User: What is the target?

Reply: It is an S24 family peptidase from Snodgrassella, possibly just one domain.

User: Here is its sequence: MVEISEEWVRKNIGNDYKNTFIITATDDSMYPTFSNGDLLFVNVAIKCHRGDGVYLIATPKSLLVKRIQATICGDLKIISDNKNYAQETISPAKLKSIHIYGKIEAAFAFKTM

The starting antibody Fv is: VH: EVQLQQSGPELEKPGASVKISCMASGYTFNFYLMNWVKQSNGKSLEWIGNILPGAGLIRYNQKFKDKATLTVDKSSSTAYMQLKSLTSEDSAVYYCARLWSMDLVRSAMGYWGQGTSVTVSS VL: DIVMTQSPATLSVTPGDRVSLSCRASQSIDKYLHWYQQKSHESPRLLIKYASESVIPSRFSGSGSGSDFTLSINSVEPEDVGVYYCQNGYNALTTFGSGTKLEIK

A model of the two together, with the target as the first chain:
Amino acid sequence: MVEISEEWVRKNIGNDYKNTFIITATDDSMYPTFSNGDLLFVNVAIKCHRGDGVYLIATPKSLLVKRIQATICGDLKIISDNKNYAQETISPAKLKSIHIYGKIEAAFAFKTM
Amino acid sequence: EVQLQQSGPELEKPGASVKISCMASGYTFNFYLMNWVKQSNGKSLEWIGNILPGAGLIRYNQKFKDKATLTVDKSSSTAYMQLKSLTSEDSAVYYCARLWSMDLVRSAMGYWGQGTSVTVSS
Amino acid sequence: DIVMTQSPATLSVTPGDRVSLSCRASQSIDKYLHWYQQKSHESPRLLIKYASESVIPSRFSGSGSGSDFTLSINSVEPEDVGVYYCQNGYNALTTFGSGTKLEIK
């Protein structure tokens, strides 16, 4: 586990550092945006969809890090940036089944040599 | 119903380590932030840190970052807190507490374990 | 860190009194203030969330926003003896007040 100080987060992530949590990516579903093992910086004060971006969410089955994009019709697309994964569209009737924990604001990649 | 069952009292010597458990039931363990709180002298409450089991998300109070280590065992729905290098100032009651909602901030600590007494004696 | 200041430290009352407990934050925390009761030999129990939202209908009510908050007990009963804590829930760095001990004269 990598420990990162609040001062480092403030200096490198920006003004909302007190609401920043760090998680480790656990699969390749968002490749090439980030890879398994990358550190993801989550702004947990963002608890609803505030524009297209990458979010930490809970579905009835699991916790996921996915891109969420709104359509003109009001649907949400749950997108894996890795094209080997399927996309899913969530209708307005099913939006309540999704919980947003926060928005991914940054990723920090480790490259092993 | 949500229940948090903590491990029993600990009596330890200075310099030792102790690991306190908090077994959760009645809800989806992976989805809710679990907090740890220290109560000194039967009154003073201090937040130690928290962990979201399903995401491995961990945050520590800076005061405790070199004292406490938070872990989980998702298969047994159990949260753990290890305290290292014990001193008399670590003598306290320690609580696990789950947030009321799935939110990670601005929610209240709705559910509390019964507490675990740690006594450090010379 | 947001410092939470509670007053008074101890409040001695007669059953039936209406009492108010104060909690002040060192900066605005909007309504993200929570109140807990801890009776002797028990864990803390959530009473009020979001400054004024009661968890269980009772003689306890909360008010305030920004930096000044009040917990009111409409008519004190002997069973209300204990320590009352406020908690800052505004951001991830949670802090508690030092507590107000409520006791019967």
């Amino acid at each position: 586990m990598v420990e990162i100080s609040e001062e480092w987060v403030r200096k490198n992530i920006g003004n909302d550092y007190k609401n920043t949590f760090i998680i480790t990516a656990t699969d390749d579903s968002m490749y090439p945006t980030f890879s398994n093992g990358d550190l993801l910086f989550v702004n947990v004060a963002i608890k609803c969809h505030r524009g297209d971006g990458v979010y930490l969410i809970a579905t009835p089955k699991s916790l996921l890090v996915k891109r969420i994009q709104a359509t003109i019709c009001g649907d949400l697309k749950i997108i894996s940036d890795n094209k080997n994964y399927a996309q899913e569209t969530i209708s307005p009737a099913k939006l309540k089944s999704i919980h947003i924990y926060g928005k991914i604001e940054a990723a920090f990649a480790f490259k092993t040599m | 119903e949500v229940q948090l069952q903590q491990s029993g009292p600990e009596l330890e010597k200075p310099g030792a380590s102790v690991k306190i458990s908090c077994m959760a039931s009645g809800y989806t363990f992976n989805f809710y932030l679990m907090n740890w709180v220290k109560q000194s002298n039967g009154k003073s409450l201090e937040w130690i840190g928290n962990i979201l089991p399903g995401a491995g998300l961990i945050r520590y109070n800076q005061k405790f970052k070199d004292k406490a280590t938070l872990t989980v065992d998702k298969s047994s729905s159990t949260a753990y807190m290890q305290l290292k290098s014990l001193t008399s100032e670590d003598s306290a009651v320690y609580y696990c507490a789950r947030l009321w909602s799935m939110d990670l901030v601005r929610s209240a600590m709705g559910y509390w374990g019964q507490g675990t007494s740690v006594t450090v004696s010379s | 860190d947001i410092v939470m200041t509670q007053s008074p430290a101890t409040l001695s009352v007669t059953p039936g009194d209406r009492v108010s407990l104060s909690c002040r934050a060192s900066q605005s925390i909007d309504k993200y203030l929570h109140w807990y009761q801890q009776k002797s030999h028990e864990s803390p129990r959530l009473l009020i969330k979001y400054a004024s939202e009661s968890v269980i209908p009772s003689r306890f009510s909360g008010s305030g926003s920004g930096s000044d908050f009040t917990l009111s007990i409409n008519s004190v009963e002997p069973e209300d003896v204990g320590v009352y804590y406020c908690q800052n829930g505004y951001n991830a760095l949670t802090t508690f007040g030092s507590g107000t001990k409520l006791e019967i004269k």

Where is the site?

Reply: It spans target strands bearing Phe21, Ile23, Thr24, Leu63 and Tyr101, and loops bearing Lys18, Val44, Lys47 and His99. Numbering is sequential along each chain, antibody included. Every structure and binding effect here is computed, not measured.

User: What does heavy-chain A55E + G56A + light-chain A92Y do to affinity? Ala55 grazes target Ile23, Leu56 and Leu63, Gly56 grazes Ile22, and Ala92 meets Phe21.

Reply: It reduces predicted affinity. No reliable pose emerges, leaving the cause unclear.

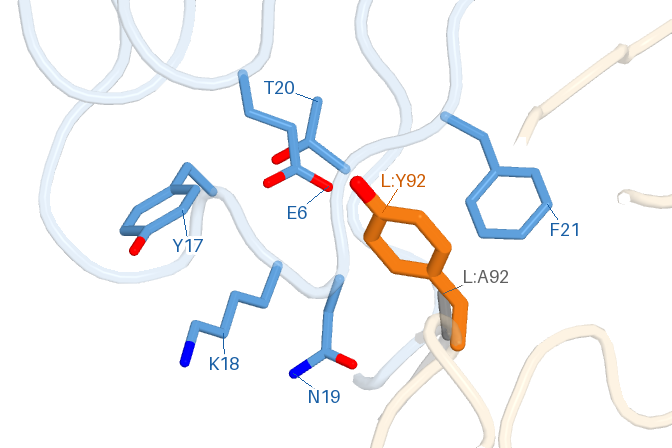
Light-chain A92Y overlaid on the earlier pose near target Lys18 and Phe21, with the old side chain gray, the new orange and the target blue. Only one of the repeated predictions is pictured each time, with dashes for its possible hydrogen bonds; the description keeps to bonds found in a majority of the models.

User: Assume heavy-chain F31W + G54Y + D103G. Phe31 and, marginally, Gly54 touch target Leu63; Asp103 salt-bridges Lys47. Is binding predicted to drop?

Reply: Yes, it is, and the pose is uncertain. Losing the salt bridge may contribute.

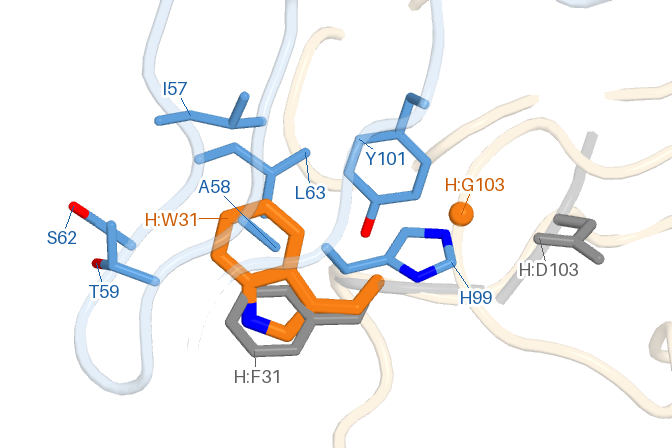
Heavy-chain F31W + D103G overlaid near target Leu63 and His99.

User: Is heavy-chain D103S + L104S + light-chain A92S bad news? The originals touch target Lys47, Val44 and Phe21, respectively.

Reply: Yes, predicted binding suffers, with no dependable pose. Serines probably replace neither charge nor hydrophobic packing.

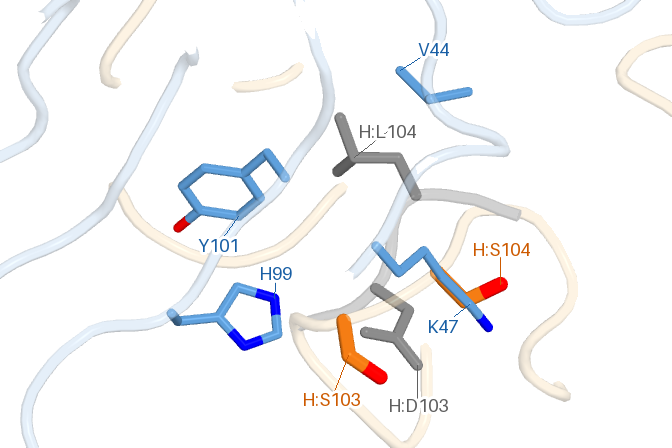
Heavy-chain D103S + L104S overlaid near target Val44 and Lys47.

User: What does heavy-chain F31L + L57H + R106Y do? Phe31 contacts target Ser62 and Leu63, Leu57 contacts Phe21 and Ile23, and Arg106 grazes Lys47.

Reply: It raises predicted affinity and becomes the working design. Leu31 keeps those contacts and a backbone hydrogen bond to target Tyr101, His57 retains Phe21, and Tyr106 lies against Ala45 and Lys47. Removing positive charge beside a lysine may help, though no substitution is isolated.

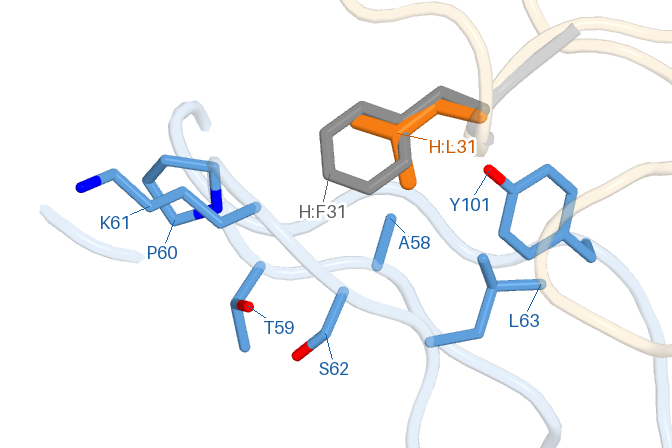
Heavy-chain F31L near target Ser62, Leu63 and Tyr101.

User: Assume heavy-chain H57L + L104P + light-chain A92P, all at positions touching target Phe21. Does predicted binding drop?

Reply: Yes, it is predicted to plunge, with no credible pose. The prolines may distort both CDR3 loops.

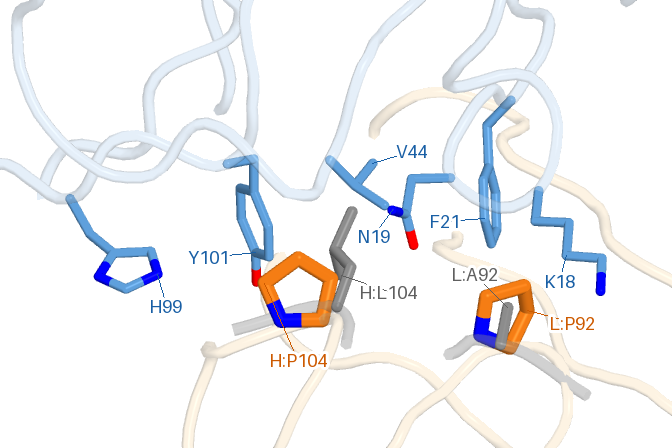
Heavy-chain L104P + light-chain A92P near target Phe21 and Val44.

User: Is heavy-chain S101D + light-chain D30S + N91D bad news? Only Asn91 has a steady contact, with target Lys18.

Reply: No, predicted binding stays about level, and the working design stands. Asp91 just brushes target Lys18 and Asn19, and the others still lack steady contacts, which may explain it.

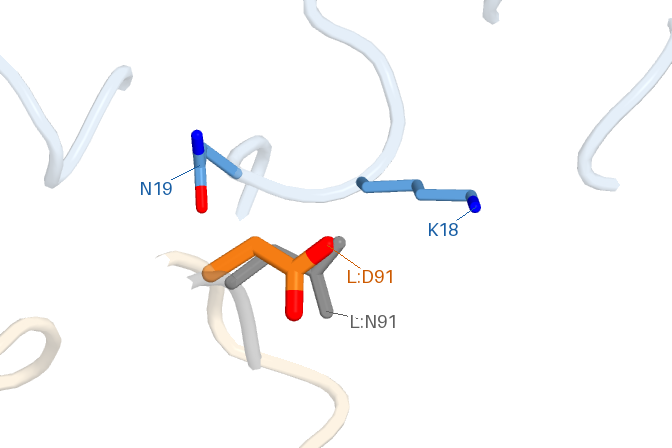
Light-chain N91D near target Lys18 and Asn19.

User: How does heavy-chain I58G + light-chain N91D + A92F affect affinity? Ile58 has no steady contact, Asn91 meets target Lys18, and Ala92 meets Phe21.

Reply: Predicted affinity rises, and all three substitutions carry forward. Phe92 spreads over target Lys18, Asn19, Phe21 and Val44, Asp91 keeps Lys18, and Gly58 skims Met1 and Phe21. Heavy-chain His57 shifts to target Ile23 and hydrogen-bonds Thr24's backbone. Broader packing and a more flexible loop may both contribute.

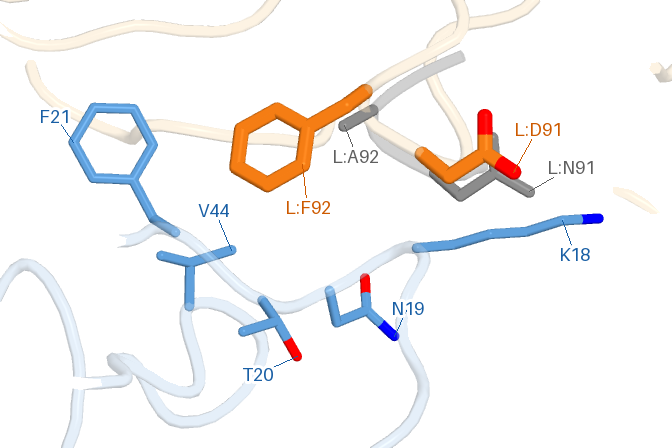
Light-chain A92F + N91D near target Lys18, Phe21 and Val44.

User: Suppose heavy-chain N30S + A55L + D103K. Asn30 and Ala55 graze target Leu63; Asp103 pairs with Lys47. Is binding predicted to drop?

Reply: Yes, it is predicted to drop sharply, without a trustworthy pose. Lys103 plausibly repels target Lys47.

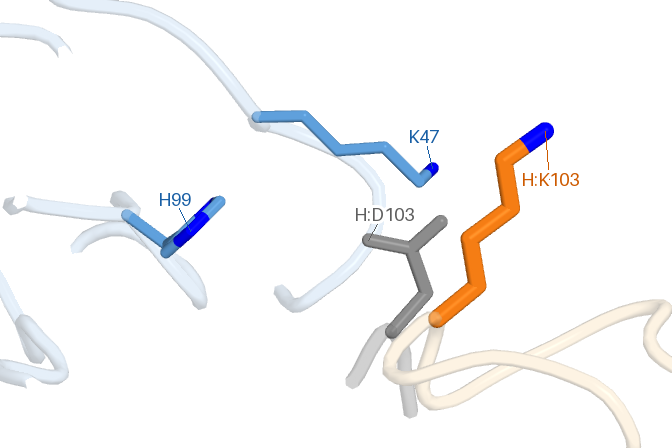
Heavy-chain D103K near target Lys47 and His99.

User: Is heavy-chain L99Q + S101D + light-chain D30S bad news? None of the originals steadily touches the target.

Reply: No, predicted binding rises, making this the working design. The new residues also lack steady contacts, but heavy-chain Thr28 and Asn30 gain target Lys61, while heavy-chain Leu31 leaves target Leu63. The effect seems indirect, perhaps through loop shape.

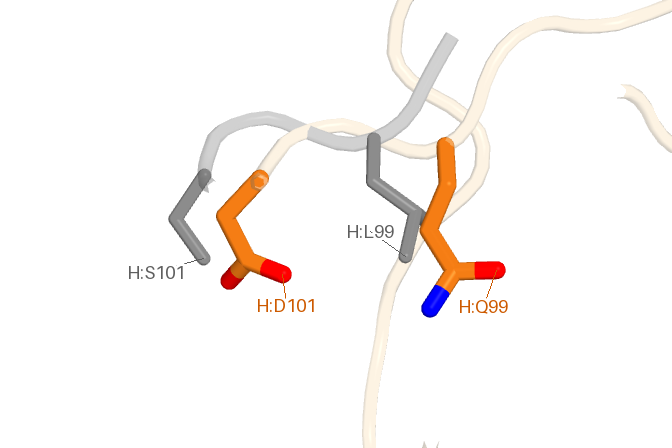
Heavy-chain L99Q + S101D, with no target residue near enough to draw.

User: What does heavy-chain D103T + Y106F + light-chain F92L do? Asp103 pairs with target Lys47; Tyr106 now hydrogen-bonds Lys18, which is also Phe92's remaining partner.

Reply: It greatly reduces predicted affinity. The pose is unresolved, but losing both the carboxylate and the tyrosine hydroxyl probably costs polar bonds.

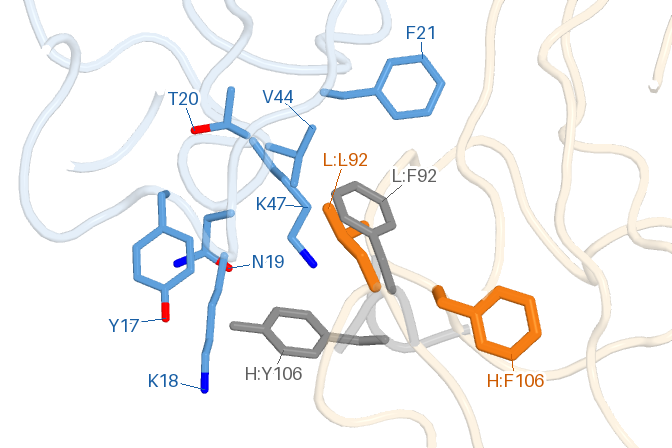
Light-chain F92L + heavy-chain Y106F near target Lys18 and Lys47.

User: Assume heavy-chain L31F + H57L + light-chain F92L. Leu31 touches target Ser62, His57 hydrogen-bonds Thr24, and Phe92 meets Lys18. Does predicted binding fall?

Reply: Yes, it is predicted to fall steeply. Phe31 adds target Ala58 and Leu63, Leu57 covers Phe21 through Ile23, and Leu92 touches Lys18 and Asn19. That packing apparently cannot offset the lost hydrogen bonds to target Thr24 and Lys61.

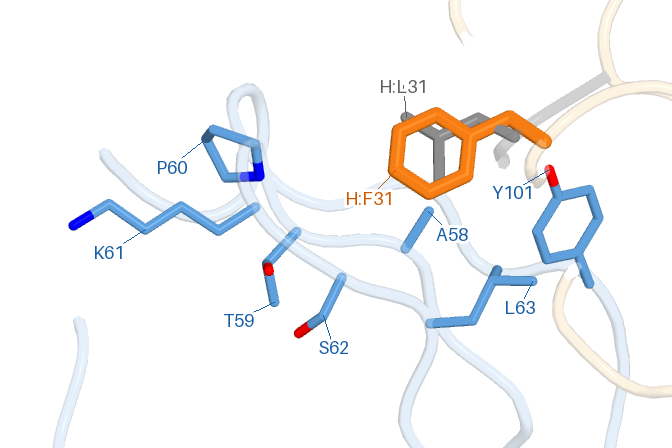
Heavy-chain L31F near target Ala58, Ser62 and Leu63.

User: Is heavy-chain H57L + M102R + light-chain F92A bad news? His57 holds target Thr24, Met102 touches His99 and Tyr101, and Phe92 meets Lys18.

Reply: Yes, predicted binding suffers badly. Arg102 keeps both partners and adds a backbone hydrogen bond, but Leu57 loses target Thr24 and Ala92 scarcely reaches Lys18. Those losses may dominate.

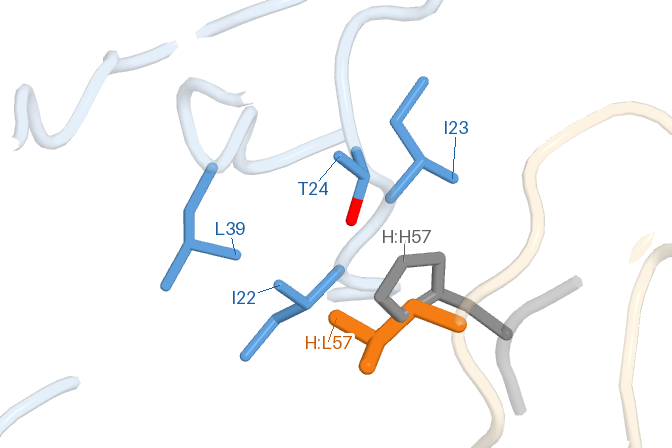
Heavy-chain H57L near target Ile22, Ile23 and Thr24.

User: What does heavy-chain L104Y + light-chain D91E + F92G do? Leu104 nestles among target Phe21, Val44 and Tyr101; the others touch Lys18.

Reply: It greatly lowers predicted affinity, leaving no convincing pose. Tyrosine may fit that patch poorly, while glycine removes packing.

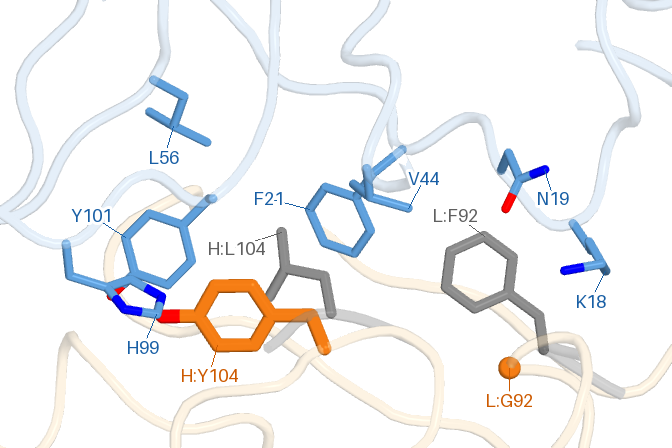
Heavy-chain L104Y + light-chain F92G overlaid near target Phe21 and Val44.

User: Suppose heavy-chain L52G + M102F + L104F. Leu52 touches target Phe21 and Leu63; Met102 and Leu104 share Tyr101. Is binding predicted to drop?

Reply: Yes, a large drop is predicted, with no settled pose. Glycine may leave a gap and the rings may crowd the interface.

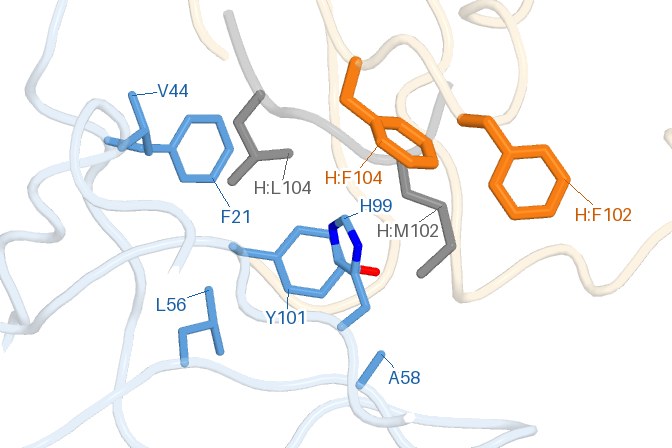
Heavy-chain L104F + M102F overlaid near target Val44 and Tyr101.

User: Is heavy-chain L33S + G58Y + D103N bad news? Leu33 rests on target Phe21, Gly58 grazes it, and Asp103 pairs with Lys47.

Reply: Yes, predicted binding is far weaker, and no pose is reliable. Lost charge, lost packing or a stiffer loop could each contribute.

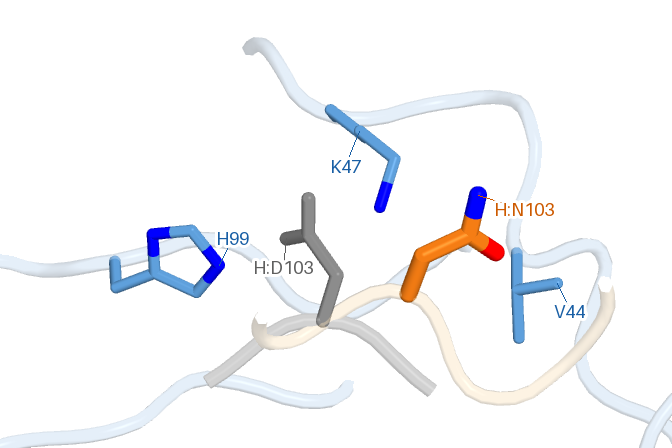
Heavy-chain D103N near target Lys47 and His99.

User: How does heavy-chain L104G + light-chain Y90K + F92L affect affinity? Leu104 contacts target Phe21, Val44 and Tyr101; both aromatics touch Lys18.

Reply: Predicted affinity falls sharply, without a clear pose. Glycine probably vacates the hydrophobic patch, and Lys90 may repel target Lys18.

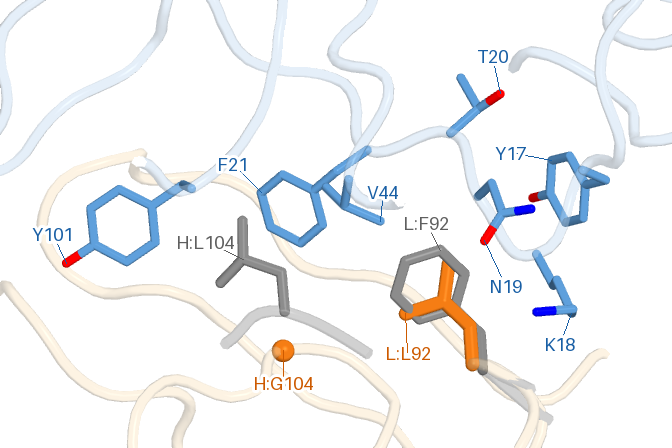
Light-chain F92L + heavy-chain L104G overlaid near target Lys18 and Phe21.

User: Assume heavy-chain H57L + G58I + light-chain F92L. His57 holds target Ile23 and Thr24, Gly58 skims Phe21, and Phe92 meets Lys18. Does predicted binding drop?

Reply: Yes, it is predicted to drop. Both leucines touch target Phe21, Leu57 keeps Ile23, and Ile58 makes no steady contact. Losing the hydrogen bonds to target Thr24 may again matter.

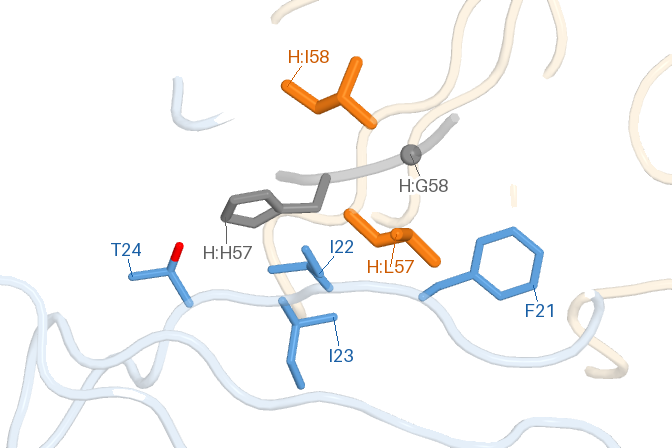
Heavy-chain H57L + G58I near target Phe21 and Thr24.

User: Which design is best overall?

Reply: The working design, carrying heavy-chain F31L + L57H + I58G + L99Q + S101D + R106Y and light-chain D30S + N91D + A92F. It is predicted to bind far better than the start, with moderate confidence in its interface.

Its sequence is: VH: EVQLQQSGPELEKPGASVKISCMASGYTFNLYLMNWVKQSNGKSLEWIGNILPGAGHGRYNQKFKDKATLTVDKSSSTAYMQLKSLTSEDSAVYYCARQWDMDLVYSAMGYWGQGTSVTVSS VL: DIVMTQSPATLSVTPGDRVSLSCRASQSISKYLHWYQQKSHESPRLLIKYASESVIPSRFSGSGSGSDFTLSINSVEPEDVGVYYCQNGYDFLTTFGSGTKLEIK

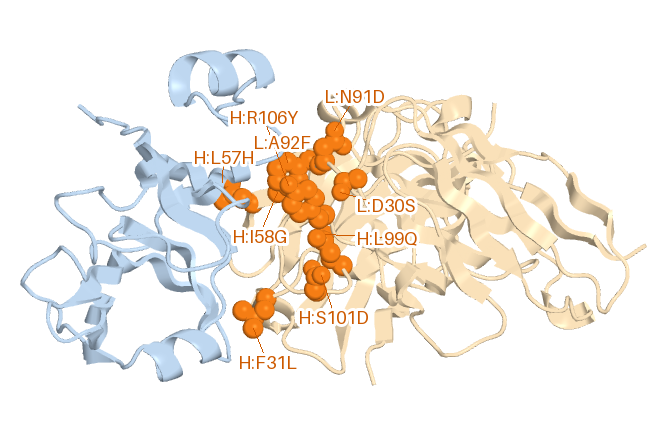
The whole complex, target pale blue and binder pale orange, with substituted side chains as orange spheres.

User: What does this target want from a binder?

Reply: The predictions favor a hydrophobic center, with heavy-chain Leu33, Leu52 and Leu104 around target Phe21, and Leu104 also reaching Val44 and Tyr101. Around it they favor polar heavy-chain partners: acidic Asp103 for target Lys47, and hydrogen-bonding His57 for Thr24, Asn30 for the Lys61 backbone and Tyr106 for Lys18. Light-chain Tyr90, Asp91 and Phe92 give target Lys18 aromatic and acidic neighbors.

Because the substitutions come in groups, these individual roles are inferences. Still, the predictions argue against removing the charge of heavy-chain Asp103, exchanging heavy-chain Leu104 for a tiny residue, proline or an aromatic, returning heavy-chain His57 to leucine, or shrinking light-chain Phe92.